The target is a DUF982 domain-containing protein from Hyphomicrobiales.

Target sequence: MSSKVSGIFHRPVVVQPGRIDRDRVVVSAADAARVLAREWRGDSAKRQRAIAACLDVVSGRKPPRHARSAFIDAARDARILIE

Starting minibinder: MSEEEESLEELEEMVQEALKKLEEVIKEAIEAFEKLVEEIPDDPEVRREAKKGVRKVRDEFVVLVIEFMEEIREIMEREEEEEQ

Folding the sequences together gives this model.
Amino acid sequence: MSSKVSGIFHRPVVVQPGRIDRDRVVVSAADAARVLAREWRGDSAKRQRAIAACLDVVSGRKPPRHARSAFIDAARDARILIE
Amino acid sequence: MSEEEESLEELEEMVQEALKKLEEVIKEAIEAFEKLVEEIPDDPEVRREAKKGVRKVRDEFVVLVIEFMEEIREIMEREEEEEQ
Repeated sequence: MSSKVSGIFHRPVVVQPGRIDRDRVVVSAADAARVLAREWRGDSAKRQRAIAACLDVVSGRKPPRHARSAFIDAARDARILIE
Repeated sequence: MSEEEESLEELEEMVQEALKKLEEVIKEAIEAFEKLVEEIPDDPEVRREAKKGVRKVRDEFVVLVIEFMEEIREIMEREEEEEQ
């Protein structure tokens, strides 16, 4: 019954999309989508797949981990993932 | 199931249906834009810029949908708190 779209990640993802001193802690599919759309430098197939995955999660079609995994792939590809 | 739980469930279903319809409209718009891009002169740079524009519109639409869902969720959470 609790069919609310939560989109909350089981573990946050930390990225550094801009300057070295501005880390971004991403806690949800919605958060990830904002970073992908507005704070990303460049575009790539992995970025586009991550945006689509975020929509899948917010729309209720996929669990939050689907977007988290896609976001990590995109962040690693863009070399902004903080591991 | 209480009357408020049924109302929230119905709201969530309406939002999901609206998102499905919006996704269909966006897919059709992107296809139409891509067909229009095919009529642009054979300049690779112009084609590349047009495709970037289509992707940017899609990206911003996705963010708008997500922000709409967050606002709906906030409204539903406020109503739950007020009823307790």

Binding was never measured, and every structure and effect described here comes from computational prediction.

The first variant, E9Q+E28G+M69L, leaves predicted binding essentially unchanged. Binder positions 9 and 28 have no stable contact with the target before or after. In the binder's second helix, L69 preserves methionine's hydrophobic contact with target V58 and also reaches S59. The starting design remains the baseline.

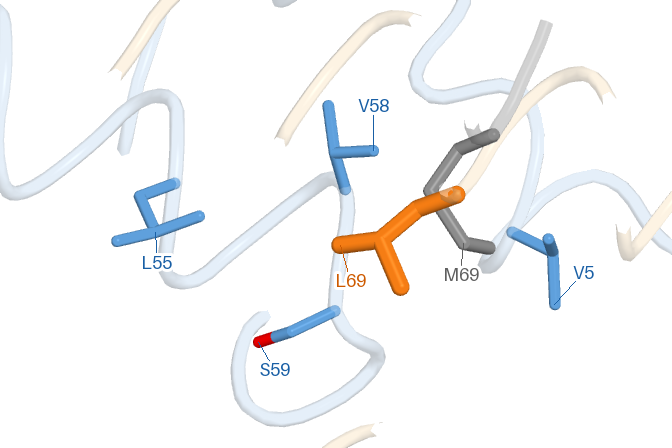
M69L near target V5, L55, V58 and S59, with the old side chain gray, the new one orange and target residues blue. The close-ups each come from a single predicted structure, whose polar contacts are dashed; the text follows the consensus of the predictions, so the two can differ.

With Q16L+E23M+I66R, computed binding drops steeply. The complex cannot be placed reliably, so only the original contacts can guide us. Binder Q16 hydrogen-bonds to the backbone of target S59 and E23 pairs with target R61, jobs that nonpolar side chains cannot do. R66 also brings a charge to where isoleucine rests against target A30 and V58. Any of these could be responsible.

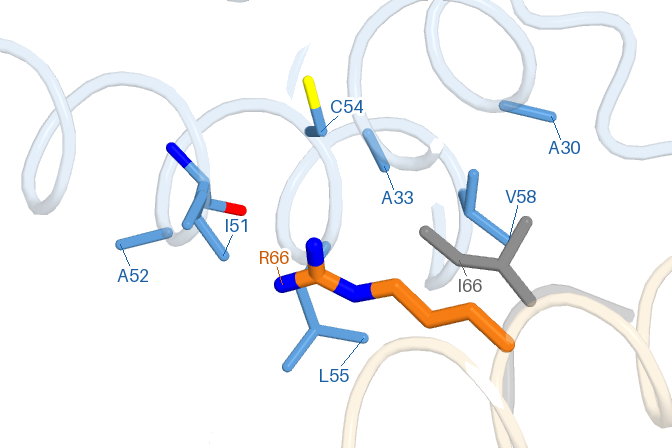
I66R laid onto the earlier design's pose, among target A30, A33, I51, A52, C54, L55 and V58.

D59Q+I66L is predicted to be very harmful, and its binding arrangement is uncertain. Glutamine removes the charge that binder D59 offers target R47. Leucine keeps position 66 hydrophobic but branches differently, which may matter against target A30 and V58. We cannot separate the two effects.

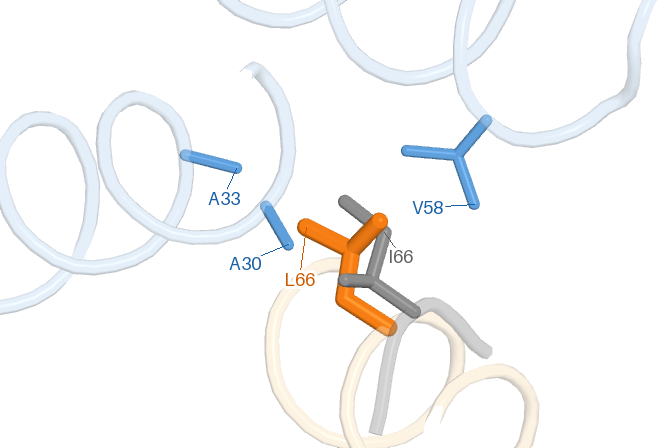
I66L beside target A30, A33 and V58.

E9K+K20Y+R55T ranks better and becomes the baseline. Binder K9 stays clear of the target, while Y20, in the first helix, now grazes target S59, G60 and R61. T55 gives up arginine's salt bridge to target D43 and only brushes D43 and R47. That bridge is evidently dispensable here, perhaps because two long positive side chains have also gone from a face that meets an arginine-rich surface.

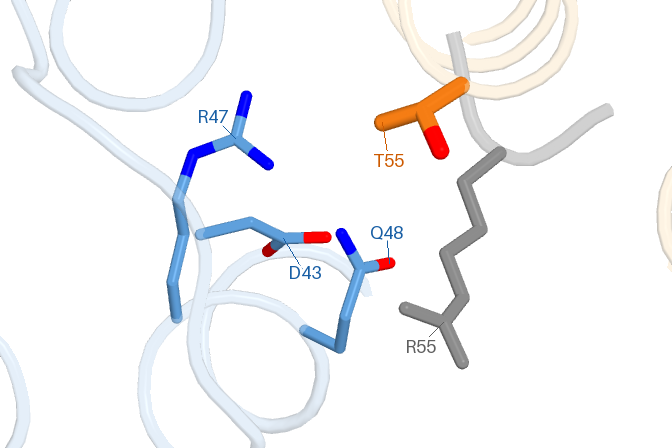
R55T with target D43, R47 and Q48.

Predicted binding is reduced by L19M+K27M+R58Q. Binder M19 gains only a glancing contact with target V58 and S59, and M27 removes a positive charge near target R61. Q58 loses both arginine's salt bridge to target D43 and its proximity to the like-charged R47. Relieving repulsion is not enough, possibly because nothing substantial replaces the bridge.

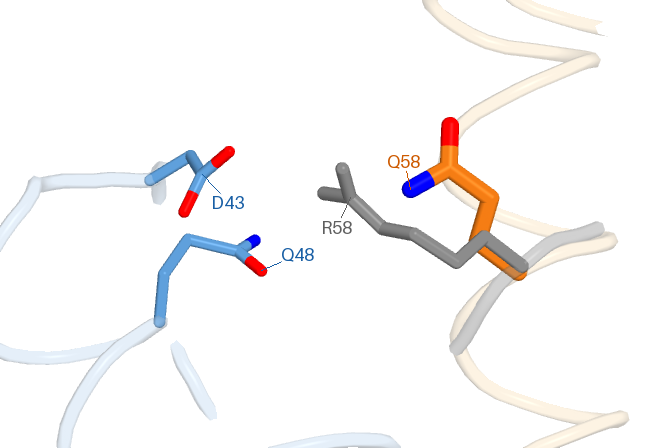
R58Q with target D43 and Q48.

G53D+R58K+R73L is predicted to be helpful, and all three substitutions join the baseline. Binder D53 makes no lasting target contact, though replacing glycine may steady the helix. K58 exchanges the D43 bridge and the nearby R47 charge for a hydrogen bond to target Q48. L73 trades a hydrogen bond to the target's V58 backbone for hydrophobic contact with V5. Elsewhere, binder D59 also bonds to Q48 and V63 settles against target A33 and A37, so the gain may be shared across the helix.

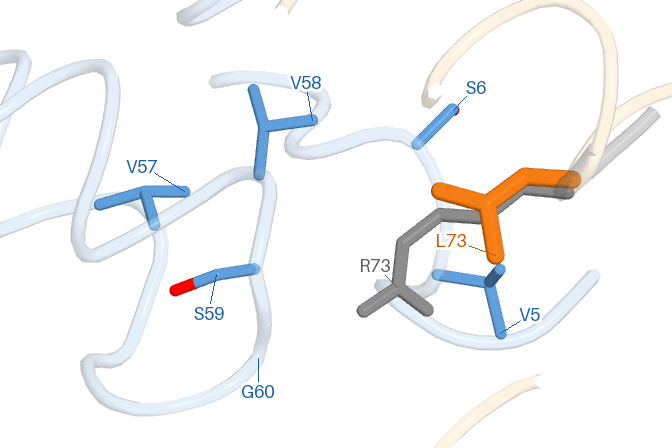
R73L near target V5, S6 and V57 through G60.

D59S+I66M+L73I ranks far worse, with no dependable model of the complex. Serine is uncharged and probably too short to reproduce binder D59's links to target R47 and Q48. Methionine replaces an isoleucine now nestled among target A30, C54, L55 and V58, and I73 reshapes the side chain facing V5. Each disturbs an existing contact.

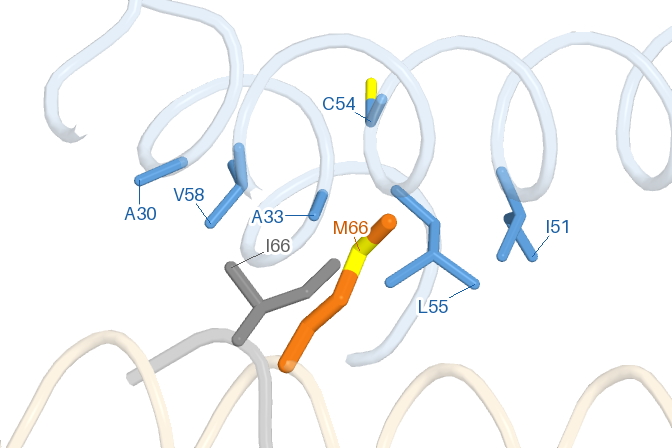
I66M among target A30, A33, I51, C54, L55 and V58.

For E67Q+E70Y, predicted binding is greatly reduced and the binder's placement is unresolved. In the baseline, binder E67 forms salt bridges with target R34 and R38, and E70 also pairs with R34. Neutralizing both leaves R34 without these acidic partners, a plausible cause of the loss.

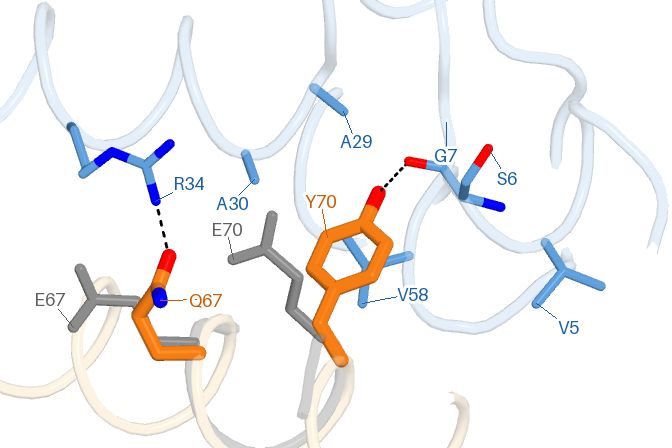
E70Y and E67Q with target V5, S6, G7, A29, A30, R34 and V58.

Computed binding goes down sharply with E23T+T55E. Binder E23 lies along target L55, S59 and R61, hydrogen-bonding to S59 and forming a salt bridge with R61; the shorter threonine retains only a touch on S59. E55 meanwhile places a negative charge beside target D43. Binder D59 loses its bond to Q48, and V63 shifts from target A33 and R34 toward R38. Both substitutions look electrostatically costly.

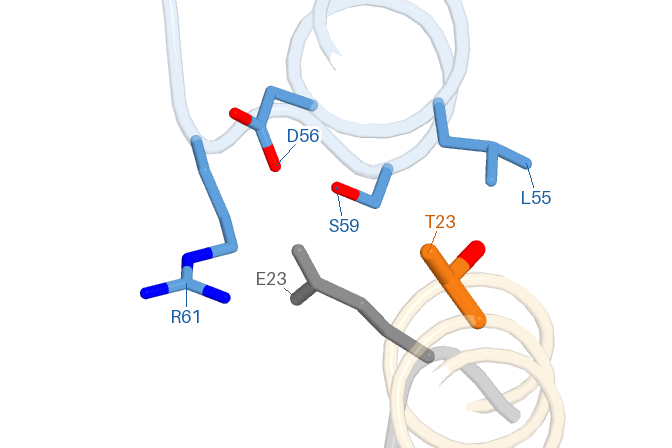
E23T beside target L55, D56, S59 and R61.

The variant E60R+E67Q+L73F is predicted to be strongly harmful. Binder R60 loses glutamate's salt bridge to target R38, and Q67 merely skims R38, no longer pairing with it or R34. F73 still contacts target V5, which makes the lost charge pairing the likelier explanation.

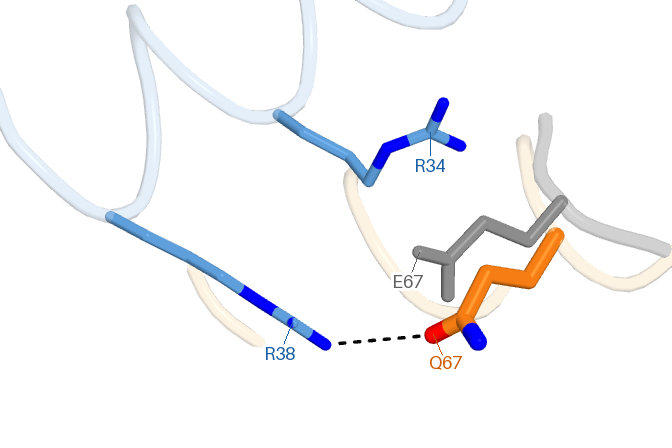
E67Q with target R34 and R38.

D59E+E67Q also ranks far worse, and no trustworthy complex emerges. Glutamate keeps the charge at binder position 59, but its extra methylene may spoil the fit to target R47 and Q48. Q67 again withdraws a charge from target R34 and R38. E67Q recurs in large losses, although always alongside other substitutions.

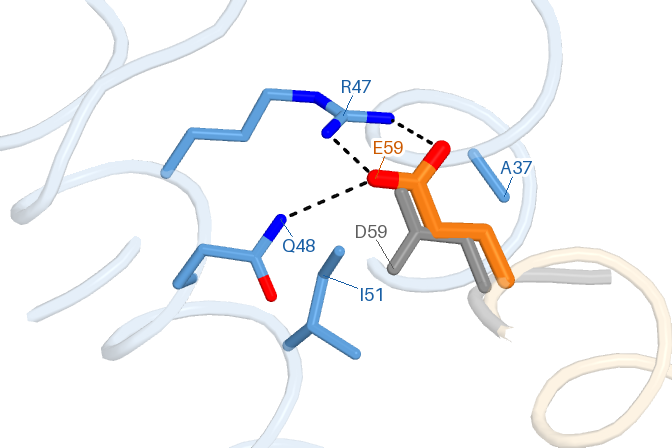
D59E with target A37, R47, Q48 and I51.

Q16M+E60D+L73R reduces predicted binding. Binder M16 only brushes target S59, without glutamine's hydrogen bond to its backbone. D60 no longer engages target R38, suggesting that length matters as well as charge. R73 recovers the hydrogen bond to the target's V58 backbone in place of leucine's contact with V5, while binder V63 slips off target R34 and A37.

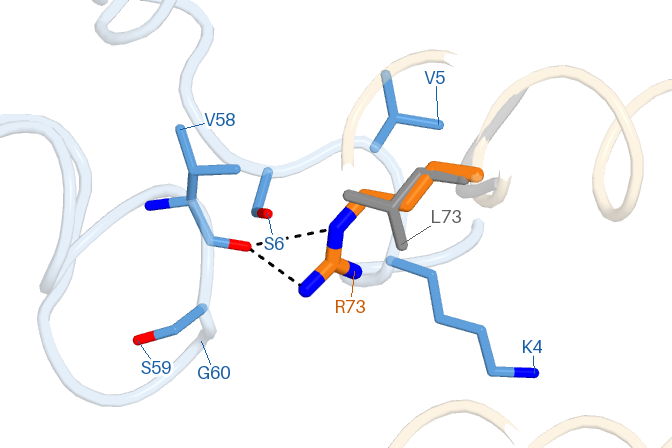
L73R near target K4, V5, S6, V58, S59 and G60.

K58R+I66T+E77Y is predicted to be harmful. Binder R58 regains the bridge to target D43 and touches I51, but again sits near R47, and neither it nor D59 bonds to Q48. The smaller, more polar T66 keeps target A30 while losing C54, L55 and V58. New contacts, including binder Y77 against target K4, apparently fail to compensate.

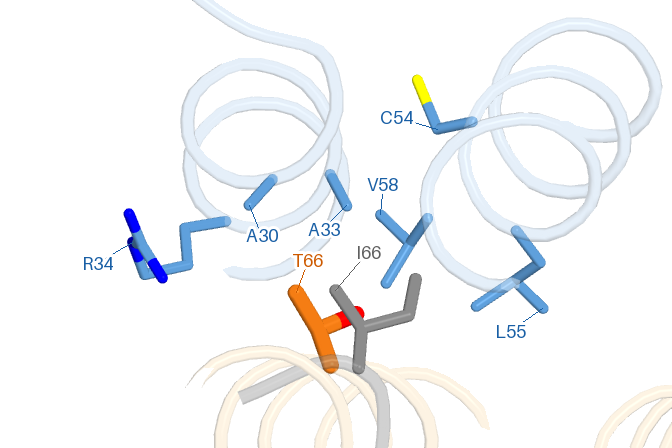
I66T among target A30, A33, R34, C54, L55 and V58.

With Q16P+I66W+E70D, computed binding falls a long way and the docking is indeterminate. Proline removes binder Q16's hydrogen bond and can distort the first helix. Tryptophan is probably too bulky for isoleucine's place between target A30 and V58, and D70 shortens the acid reaching for target R34.

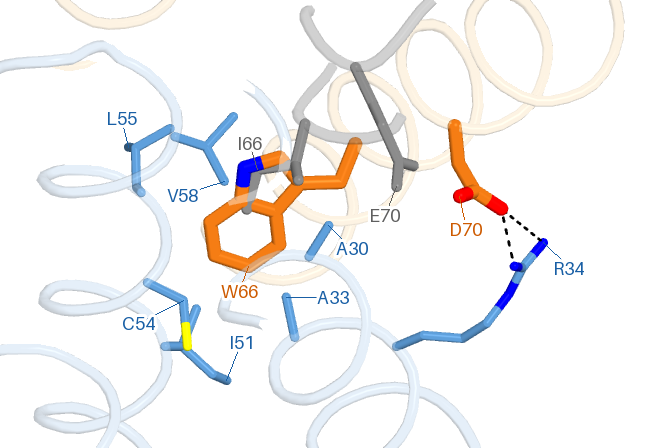
I66W and E70D with target A30, A33, R34, I51, C54, L55 and V58.

Q16F+I26L+E60L ranks much worse. Binder L26 still contacts target L55, as isoleucine does. F16 and L60, however, find no stable partners, forfeiting the hydrogen bond to the target's S59 backbone and the salt bridge to R38. Binder E23 also lies less closely against S59 and R61. Hydrophobic bulk seems a poor replacement for these polar links.

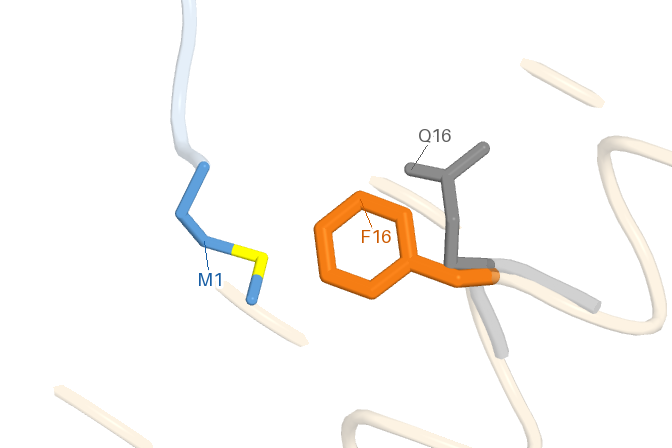
Q16F near target M1, with the old binder laid onto the new pose.

Predicted binding is heavily reduced for Q16F+E67M+E70G. Binder F16 again lacks a steady contact. M67 lies against target R34 and R38 but cannot pair with their charges, and G70 gives up its bridge to R34, only grazing A30. In the first helix, Y20 loses contact with target R61, and E23 with L55 and its S59 hydrogen bond. Simply covering the arginines appears insufficient.

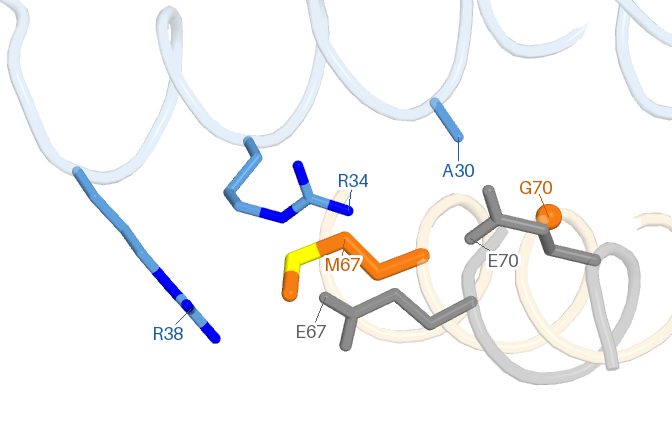
E67M and E70G with target A30, R34 and R38.

Computed binding goes up with R47K+M76Y, which becomes the baseline. Binder position 47 has no stable target contact with either side chain. Y76 reaches target M1, which methionine does not, and binder E12 now touches M1 too. An aromatic ring suits that flexible, nonpolar partner, so the extended interface may outweigh the contacts lost between binder E23, V62 and I66 and target S59, I51 and C54, respectively.

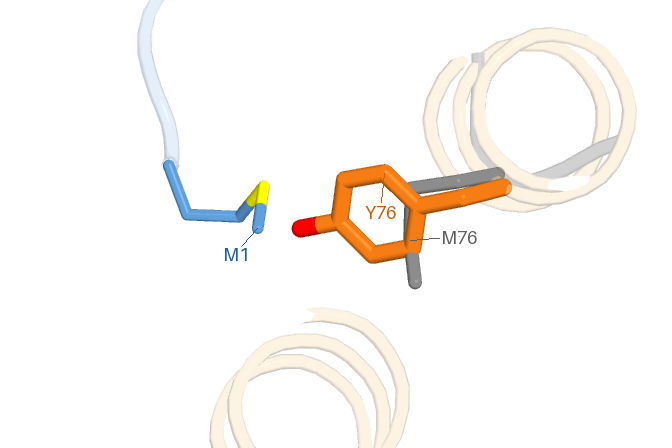
M76Y beside target M1.

S7K+L11K+I40E is predicted to be severely harmful. None of these binder positions engages the target before or after, so direct contacts do not explain it. Charging L11 in the first helix and I40 in the loop could disturb the binder's own fold. Indirectly, binder E12 loses target M1 and E23 lies less closely against R61.

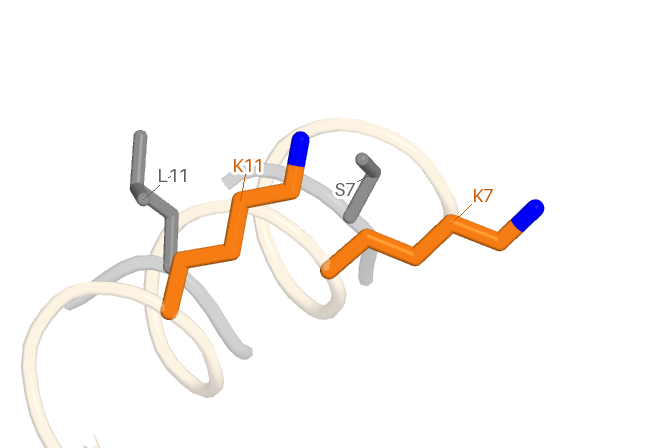
S7K and L11K, with the old binder laid onto the new pose and no target residue close enough to draw.

E17K+M69L ranks far worse. Binder position 17 stays off the target, while L69 keeps target V58 and S59 but loses the contact methionine makes with L55 in this baseline. Binder Q16 also loses its hydrogen bond, and Y20 and D59 part from target R61 and I51. Since M69L was tolerated in the first variant, either the altered background or the charge reversal at 17 may be responsible.

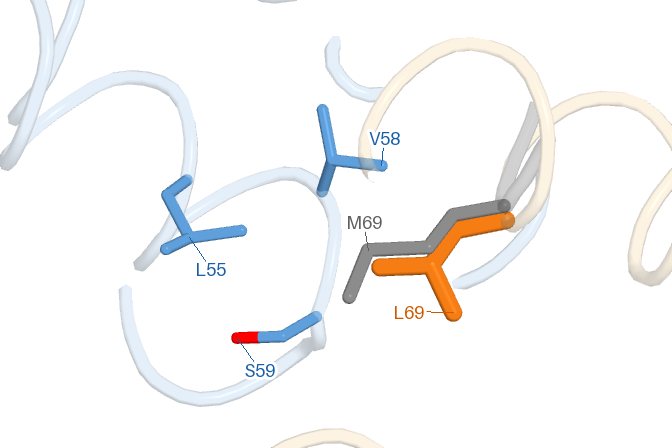
M69L with target L55, V58 and S59.

The best design carries E9K+K20Y+R47K+G53D+R55T+R58K+R73L+M76Y. It ranks far better than the start, and its interface is predicted with confidence.

Final sequence: MSEEEESLKELEEMVQEALYKLEEVIKEAIEAFEKLVEEIPDDPEVKREAKKDVTKVKDEFVVLVIEFMEEILEIYEREEEEEQ

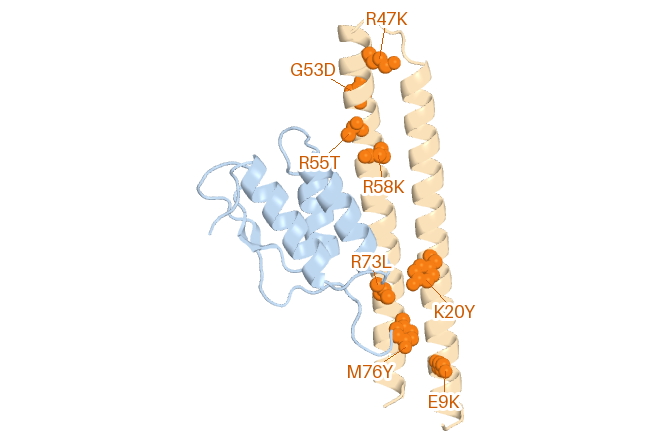
The final complex, with the target pale blue, the binder pale orange and side chains that differ from the start as orange spheres.

For this target, the predictions favor a hydrophobic center flanked by acids that reach its arginines. The binder's second helix supplies most of the center: V63 against target A33 and A37, I66 against A30, L55 and V58, and M69 against L55, V58 and S59. Around it, binder D59 pairs with target R47, E60 with R38, E67 with R34 and R38, and E70 with R34. The first helix adds E23 for target R61 and Q16 for the S59 backbone.

At the edges, the favored combinations have binder Y20 beside target R61, a neutral T55, K58 bonding to target Q48, a leucine at 73 and Y76 against target M1. Because substitutions always came in groups, their individual contributions remain inferences. The predictions argue against neutralizing or resizing the interface acids, replacing I66 or Q16, placing an acid beside target D43, and charging hydrophobic residues that may support the binder's fold.